Designing a nanobody against a Bacillota amidoligase

The target is an amidoligase from Bacillota, possibly a single domain of it: MAGTEFLQGRFGIEIEMTGITRNKAANTVAKYLRGTVDKLYDSYDTHRITTEDGRVWTIVSDISILPQKKVNGENVSADKTYSVELISPILTYNEDIETLQEIVRNLRNAGAFSERQNRTGVHYLK

The starting binder is a nanobody, numbered sequentially rather than by an antibody scheme: QVQLQESGGGLVQAGGSLRLSCAASGSILSLSDLGWYRQAPGKQREFVAISTTGSTKAAGSVKGRFTISRDNAKNTVYLQMNSLEPEDTAVYYCNVQRRWGEYWGQGTQVTVSA

The predicted pose of the binder on its target:
């Protein structure tokens, strides 16, 4: 059964972005996943997206993200609601890679973008 | 490390009720997503109910019959199962997630007789 262990590997993803608000990002993700959004009203302005399979995607603020939006094709400063970090549940490559790719595409279509200092983190689970 | 111990399973007649419990080691539950999943023989494990820090959700097949709850002081999560049907027969697993930390119990058997 060699060759399928990579596809069964478990990982988590965190993606930093700006260009849209946390609320818009959460609704975008929830629409694609057919999930329910819950806003926690905590210091990170956390939004939780619970899907029908019981997994939870999380969106939070991140002080390291420079908030921006596009106006007439140019990046300009925006308020702190444009500091957006997406945190995935535990994913497996073979089950979730297409979903993850579509989430990123939907977020970009909704206005999300990354700057040089924004990062994508991958955390592989044992 | 977190250890989870389910209890409360057993044999029950259709229409009956059971309450499953899952005790966790440590005080991890207050900041965690808590779930119940089940697996019948020959089938894939399926979602039953989840309690997030924001809300609860139950699978459509058990909505209105099963209720998840938590008691953070006792470090325990519960699944109240009412109006049980033979199709609910399965091993029920407790699940705790905190970001990418994931913990599963060993399971408790629920058998519903006609």
């Amino acid at each position: 059964m060699a060759g399928t262990e990579f596809l069964q590997g478990r990982f988590g993803i965190e993606i930093e972005m700006t260009g849209i608000t946390r609320n818009k990002a959460a609704n975008t993700v929830a629409k694609y996943l057919r999930g329910t959004v819950d806003k926690l009203y905590d210091s990170y302005d956390t939004h939780r997206i619970t899907t029908e399979d019981g997994r939870v995607w999380t969106i939070v603020s991140d002080i390291s993200i420079l908030p921006q939006k596009k106006v007439n094709g140019e990046n300009v400063s925006a308020d702190k609601t444009y500091s957006v970090e997406l945190i995935s549940p535990i994913l497996t490559y073979n089950e979730d890679i297409e979903t993850l790719q579509e989430i990123v595409r939907n977020l970009r279509n909704a206005g999300a973008f990354s700057e040089r200092q924004n990062r994508t983190g991958v955390h592989y689970l044992k | 490390q977190v250890q989870l111990q389910e209890s409360g399973g057993g044999l029950v007649q259709a229409g009956g009720s059971l309450r499953l419990s899952c005790a966790a080691s440590g005080s991890i539950l207050s900041l965690s997503d808590l779930g119940w999943y089940r697996q019948a023989p020959g089938k894939q494990r399926e979602f039953v109910a989840i309690s997030t820090t924001g809300s609860t959700k139950a699978a459509g097949s058990v909505k209105g019959r099963f209720t998840i709850s938590r008691d953070n002081a006792k470090n325990t999560v519960y699944l109240q199962m009412n109006s049980l049907e033979p199709e609910d027969t399965a091993v029920y697993y407790c699940n705790v997630q905190r970001r990418w930390g994931e913990y599963w119990g060993q399971g408790t058997q629920v058998t519903v007789s006609a």

All structures and binding outcomes described here come from computation, not measurement.

The first candidate combines Asp33→Gln in the binder's CDR1 loop with Thr53→Trp and Gly54→His in CDR2, and is predicted to be very harmful. Asp33 normally forms a salt bridge with target Arg48, while the other two residues only graze the area around target Leu40. The variant cannot be placed reliably on the target. Lost charge or added bulk could be responsible, and the starting sequence remains the working design.

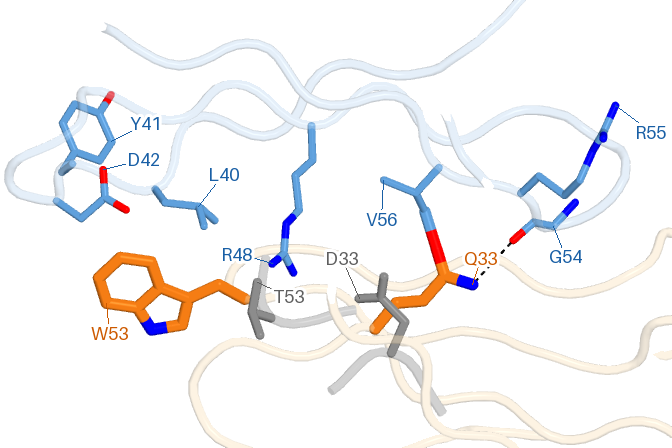
Thr53→Trp and Asp33→Gln near target Leu40, Arg48 and Val56, with old side chains in gray, new ones in orange and target residues in blue. Dashes in these pictures mark polar contacts in a single prediction; a bond that most other predictions lack is treated as absent in the text.

Trp100→Gln, in CDR3, is expected to hurt badly. The tryptophan lies against target Gly12, Ile13, Glu14, Ile87, Ile90, His123 and Leu125, and hydrogen-bonds to the backbone of Ser88. With glutamine, no convincing complex emerges, probably because a smaller, polar side chain cannot cover this partly hydrophobic patch.

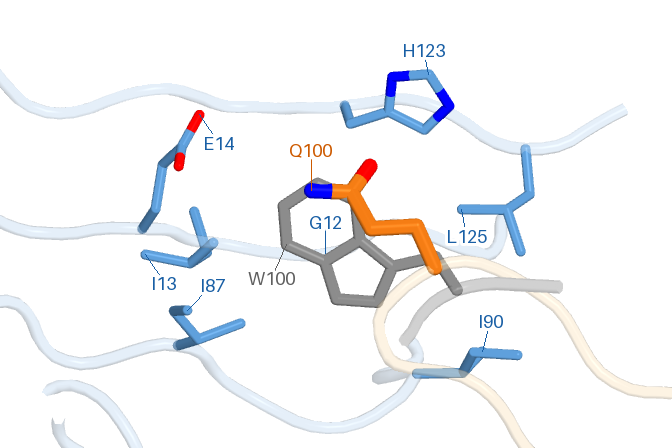
Trp100→Gln overlaid on the earlier pose, among target residues including Ile13, Ile87, Ile90 and His123.

The next candidate makes Ile50→Lys and Thr52→Ser in CDR2 and Glu102→Ser in CDR3. The predicted effect is strongly negative, and the binding geometry becomes uncertain. Ile50 and Thr52 only brush target Thr50 and Val56, whereas Glu102 forms a salt bridge with target Arg10 and rests on Ile90. Losing that bridge is a plausible cause, though the swaps are not separated here.

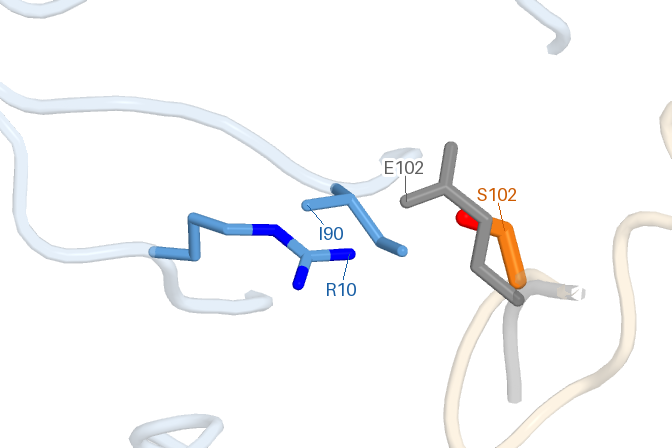
Glu102→Ser overlaid on the earlier pose, beside target Arg10 and Ile90.

Asp33→Phe on its own is predicted to be deleterious. There is no dependable model of this complex, but an uncharged ring cannot keep the salt bridge to target Arg48, which suggests that the acid matters.

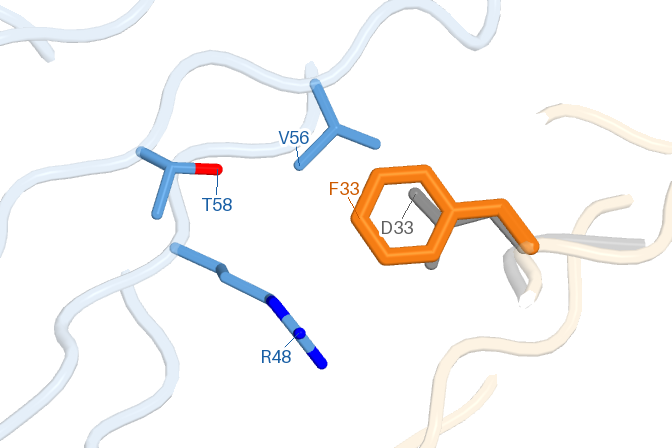
Asp33→Phe with target Arg48, Val56 and Thr58.

Pairing Ile50→Thr with Thr53→Ser in CDR2 is expected to hurt a great deal. Both original residues touch the target only lightly, Ile50 near target Val56 and Thr53 near target Leu40 and Arg48, yet the variant finds no clear docking position. Such faint contacts do not explain so large a loss.

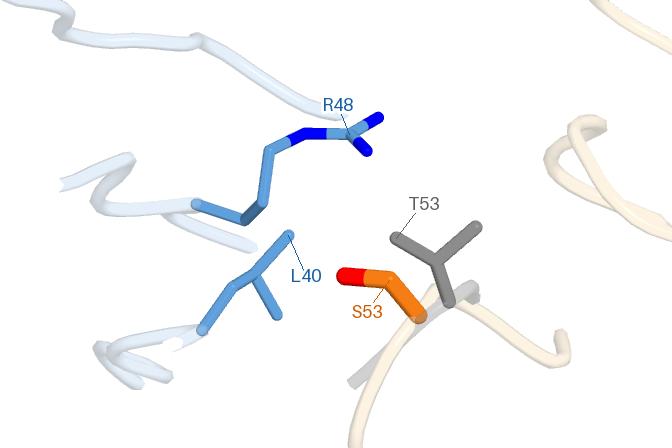
Thr53→Ser overlaid on the earlier pose, next to target Leu40 and Arg48.

Together, the CDR2 swaps Thr52→Val, Thr53→Asp and Lys57→His are predicted to be helpful. Val52 now leans on target Arg48, while Asp53 forms a salt bridge with that arginine and packs against target Leu40, where the threonines made only glancing contact. Lys57 lay against target Thr50 and Glu52. His57 keeps Thr50, trades Glu52 for Thr36 and hydrogen-bonds to target Asp38. The loop appears to fit the target's strands better, although no single swap can take the credit. This candidate becomes the working design.

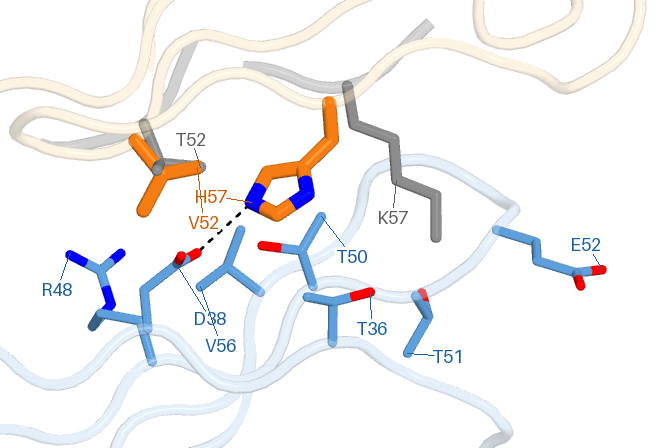
Lys57→His and Thr52→Val with target Thr36, Asp38, Arg48, Thr50 and Val56.

For His57→Met, the predicted effect is sharply negative. Methionine settles on target Thr50 and Glu52, as lysine did, giving up Thr36 and the hydrogen bond to Asp38. Histidine's value seems to lie in a compact ring that can both pack and donate a hydrogen bond, and it stays in the design.

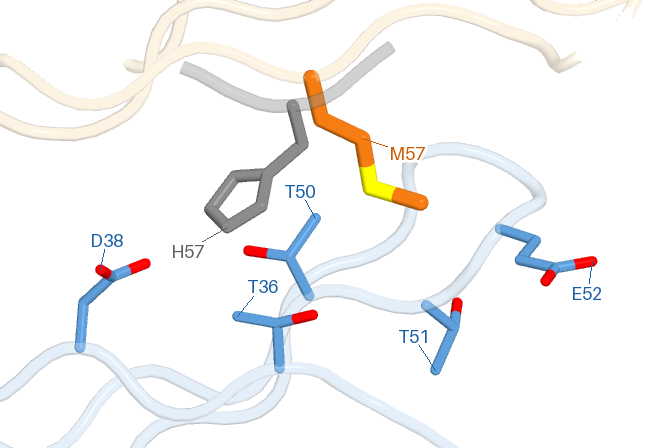
His57→Met with target Thr36, Asp38, Thr50 and Glu52.

Ser32→Gly, in CDR1, is predicted to be beneficial and joins the working design. Neither residue holds a steady contact with the target, so the interface offers no direct explanation. Glycine may allow a backbone shape that suits the neighbouring Asp33.

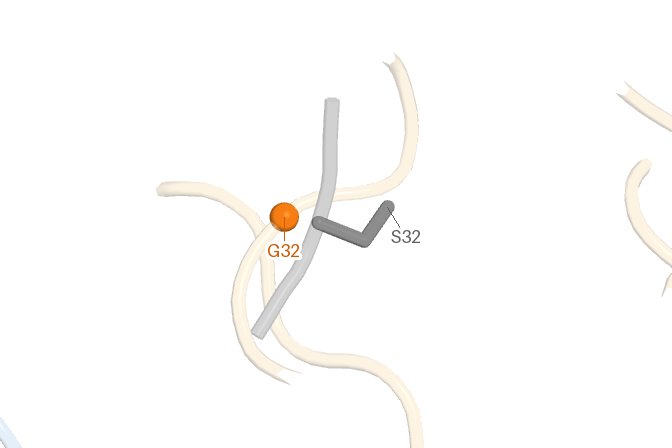
Ser32→Gly, with no target residue close enough to draw.

A candidate with Leu31→Gly in CDR1 and Gln97→Glu in CDR3 is predicted to be neutral. Position 31 has no lasting contact either way. Unlike the glutamine, Glu97 reaches target Ile90, packing against it and hydrogen-bonding to its backbone, while binder Trp100 loses touch with target Leu125. The new contacts bring no net gain, and neither swap is kept.

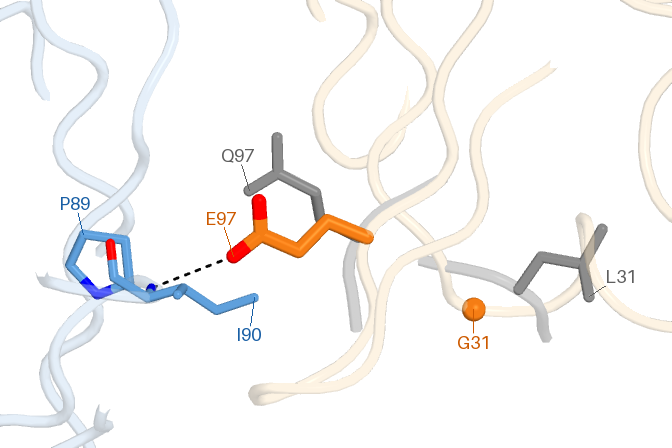
Gln97→Glu and Leu31→Gly, shown with target Pro89 and Ile90.

Glu102→Gly is predicted to be highly deleterious. It removes the side chain that pairs with target Arg10 and rests on Ile90, leaving no trustworthy bound arrangement. This single swap points to Glu102 itself as important, although glycine might also loosen CDR3.

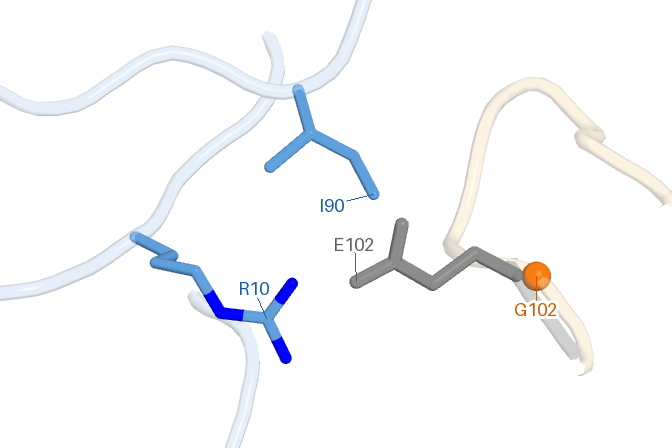
Glu102→Gly overlaid on the earlier pose, with target Arg10 and Ile90.

In CDR2, Ala58→Tyr is expected to make little difference. Although it sits next to His57, neither the small side chain nor the large one engages the target consistently. The working design keeps alanine.

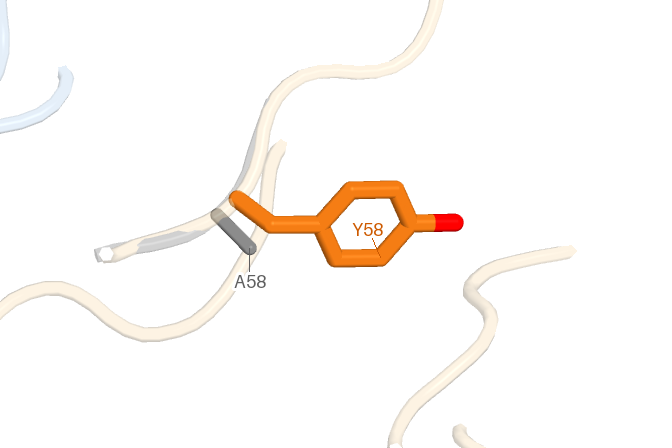
Ala58→Tyr, with no target residue in drawing range.

Leu31→Gly alone is predicted to be harmless, but brings no gain and is not adopted. Neither residue makes a stable contact with the target, so the leucine side chain appears dispensable for the modelled interaction.

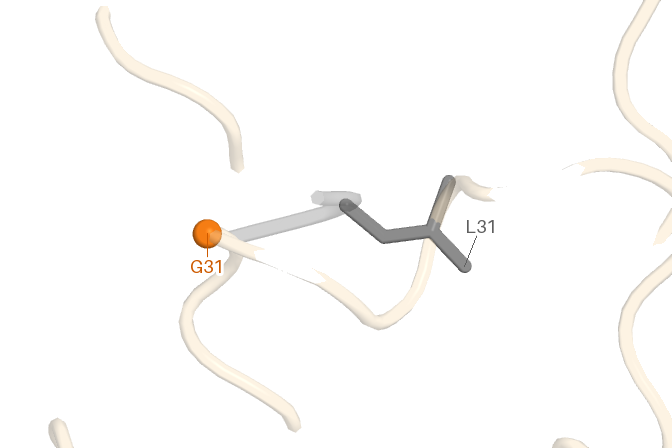
Leu31→Gly with the old binder overlaid on the new pose and no target residue near enough to show.

Combining Asp53→Ser with Glu102→Thr is expected to hurt. Ser53 still packs against target Leu40 but has no salt bridge to Arg48, and Thr102 loses target Arg10 and only skims Ile90. The missing charge pairs are the likely cause, though their shares cannot be told apart.

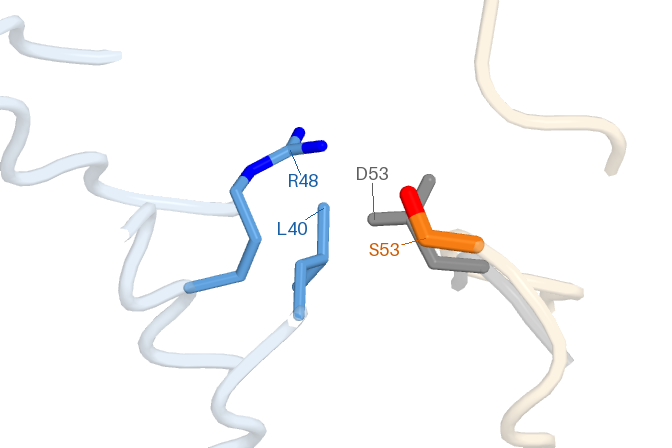
Asp53→Ser beside target Leu40 and Arg48.

Another candidate joins Leu31→Gly and Leu34→Val in CDR1 with Gln97→Glu, and the predicted effect is neutral. The CDR1 positions have no steady target contact before or after. Glu97 again packs against target Ile90 and bonds to its backbone, again without a net benefit. The working design is unchanged.

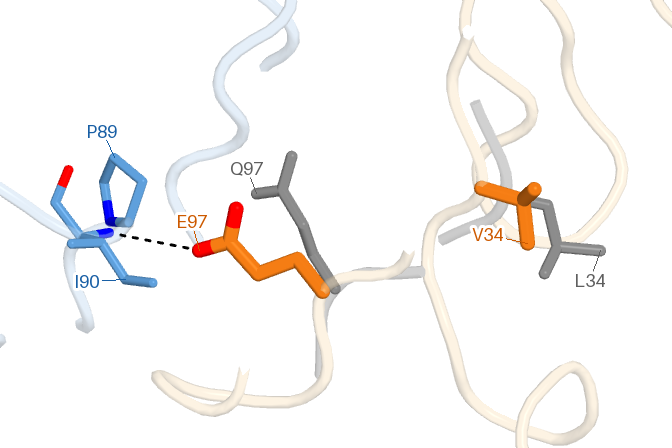
Gln97→Glu and Leu34→Val, shown with target Pro89 and Ile90.

Asp33→Glu, Val52→Ile and His57→Phe are together predicted to be very harmful, with no well-defined complex. The first two swaps preserve their chemistry but enlarge side chains that both meet target Arg48. Phenylalanine keeps a ring at position 57 but cannot supply histidine's hydrogen bond to target Asp38. Crowding, the missing bond or both could account for the result.

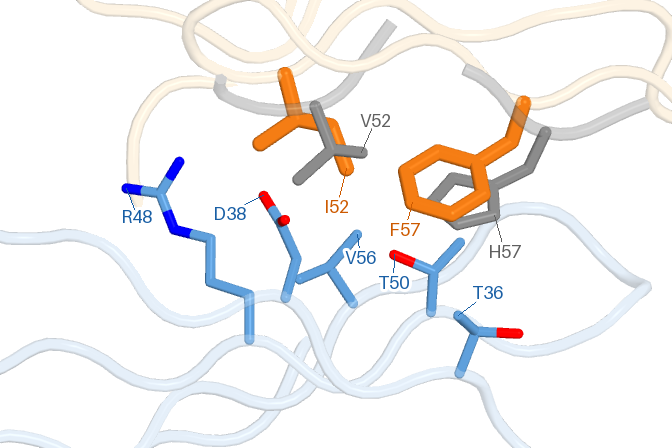
His57→Phe and Val52→Ile with target Thr36, Asp38, Arg48, Thr50 and Val56.

With Asp33→Tyr, His57→Leu and Arg99→Glu, one swap in each CDR, the predicted effect is strongly negative. The candidate gives up the groups that bond to target Arg48 and Asp38. It also reverses the charge of Arg99, which rests on target Ile87 and, in the starting model, pairs with target Glu14. Repulsion there is conceivable, but the binder's placement is too uncertain to say.

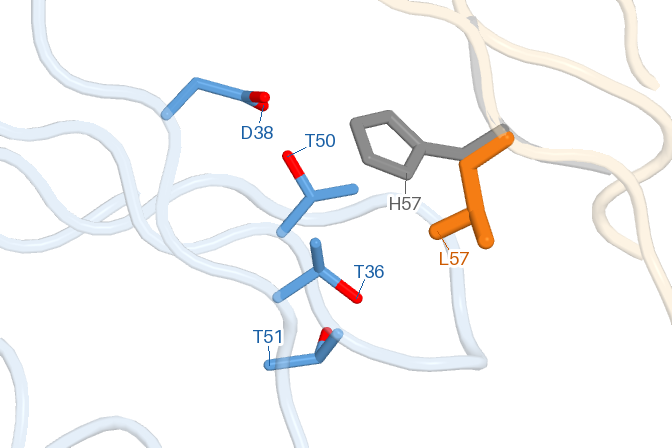
His57→Leu overlaid on the earlier pose, near target Thr36, Asp38 and Thr50.

Gly54→Glu in CDR2 and Gly101→Glu in CDR3 are expected to help as a pair, and both enter the working design. Neither position holds a steady target contact before or after, and binder Trp100 loses its contact with target Leu125, so the contacts do not explain the gain. Replacing glycines may stiffen the loops, or the added charge may act at longer range.

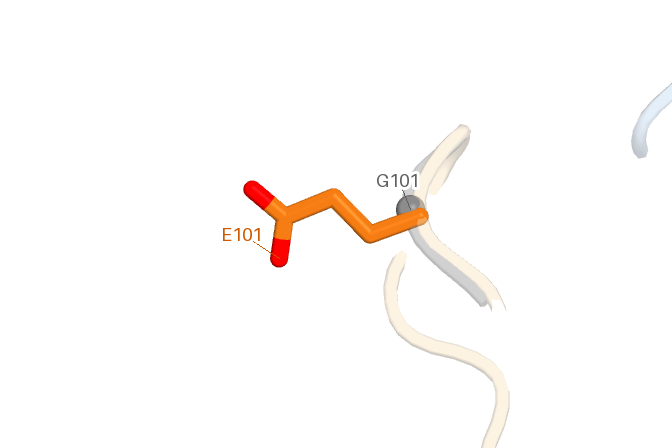
Gly101→Glu, with no target residue close enough to draw.

On this background, Leu31→Gly is again predicted to be neutral. The position still has no regular partner on the target, and leucine stays.

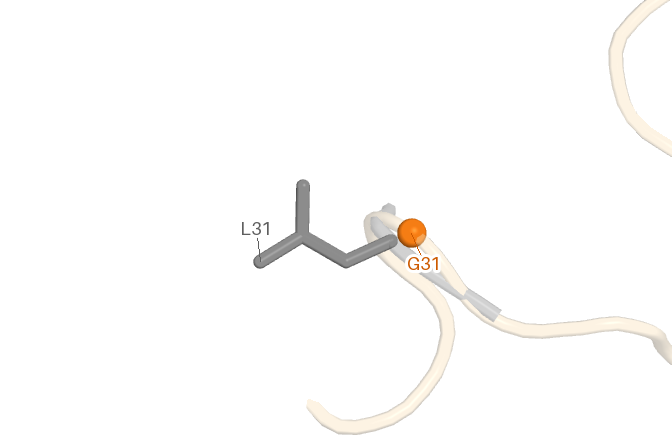
Leu31→Gly, with no target residue in drawing range.

The best design overall carries Ser32→Gly, Thr52→Val, Thr53→Asp, Gly54→Glu, Lys57→His and Gly101→Glu. It is predicted to be far better than the starting nanobody, and its interface is modelled with confidence.

Its sequence is: QVQLQESGGGLVQAGGSLRLSCAASGSILSLGDLGWYRQAPGKQREFVAISVDESTHAAGSVKGRFTISRDNAKNTVYLQMNSLEPEDTAVYYCNVQRRWEEYWGQGTQVTVSA

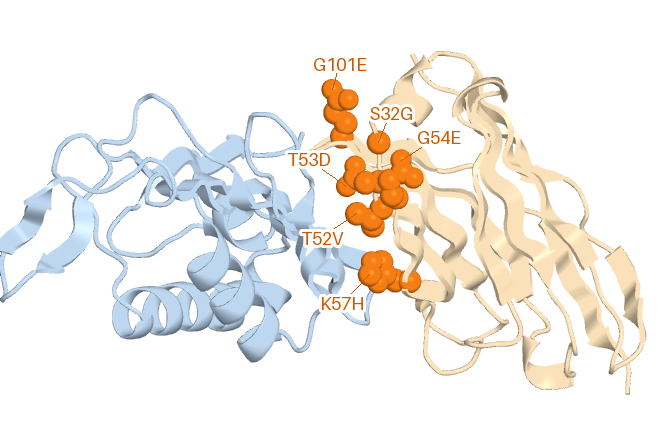
The whole final complex, with the target in pale blue, the binder in pale orange and side chains that differ from the start as orange spheres.

Against this target, the predictions favor a large aromatic residue in CDR3 with complementary charges on either side. Binder Trp100 covers the patch around target Ile13, Ile87, Ile90 and His123 and bonds to the backbone of Ser88. Beside it, Arg99 pairs with target Glu14 and Glu102 with target Arg10. Single swaps support the importance of Trp100 and Glu102, while the case for Arg99 rests mainly on its modelled contacts.

Around target Arg48, the predictions favor short acids at binder positions 33 and 53, with a small hydrophobic valine at 52 against target Arg48 and Val56. Histidine is the preferred residue among those tried at 57, where it joins binder Ser55 in hydrogen-bonding to target Asp38. The binder's framework Phe47 rests on target Asp53 and Gly54, though no candidate tests it.

The changes to avoid are removing the acids that face the target's arginines, trading Trp100 for a smaller polar residue and making position 57 nonpolar. Replacing binder Ile50 also calls for caution, since both combinations that do so are predicted to be very harmful. Positions 31, 34, 58 and 97 tolerate the swaps tried without any gain. The predictions also favor Gly32 and the Glu54 and Glu101 pair, so loop residues next to the main contacts are worth varying even when they have no steady hold on the target themselves.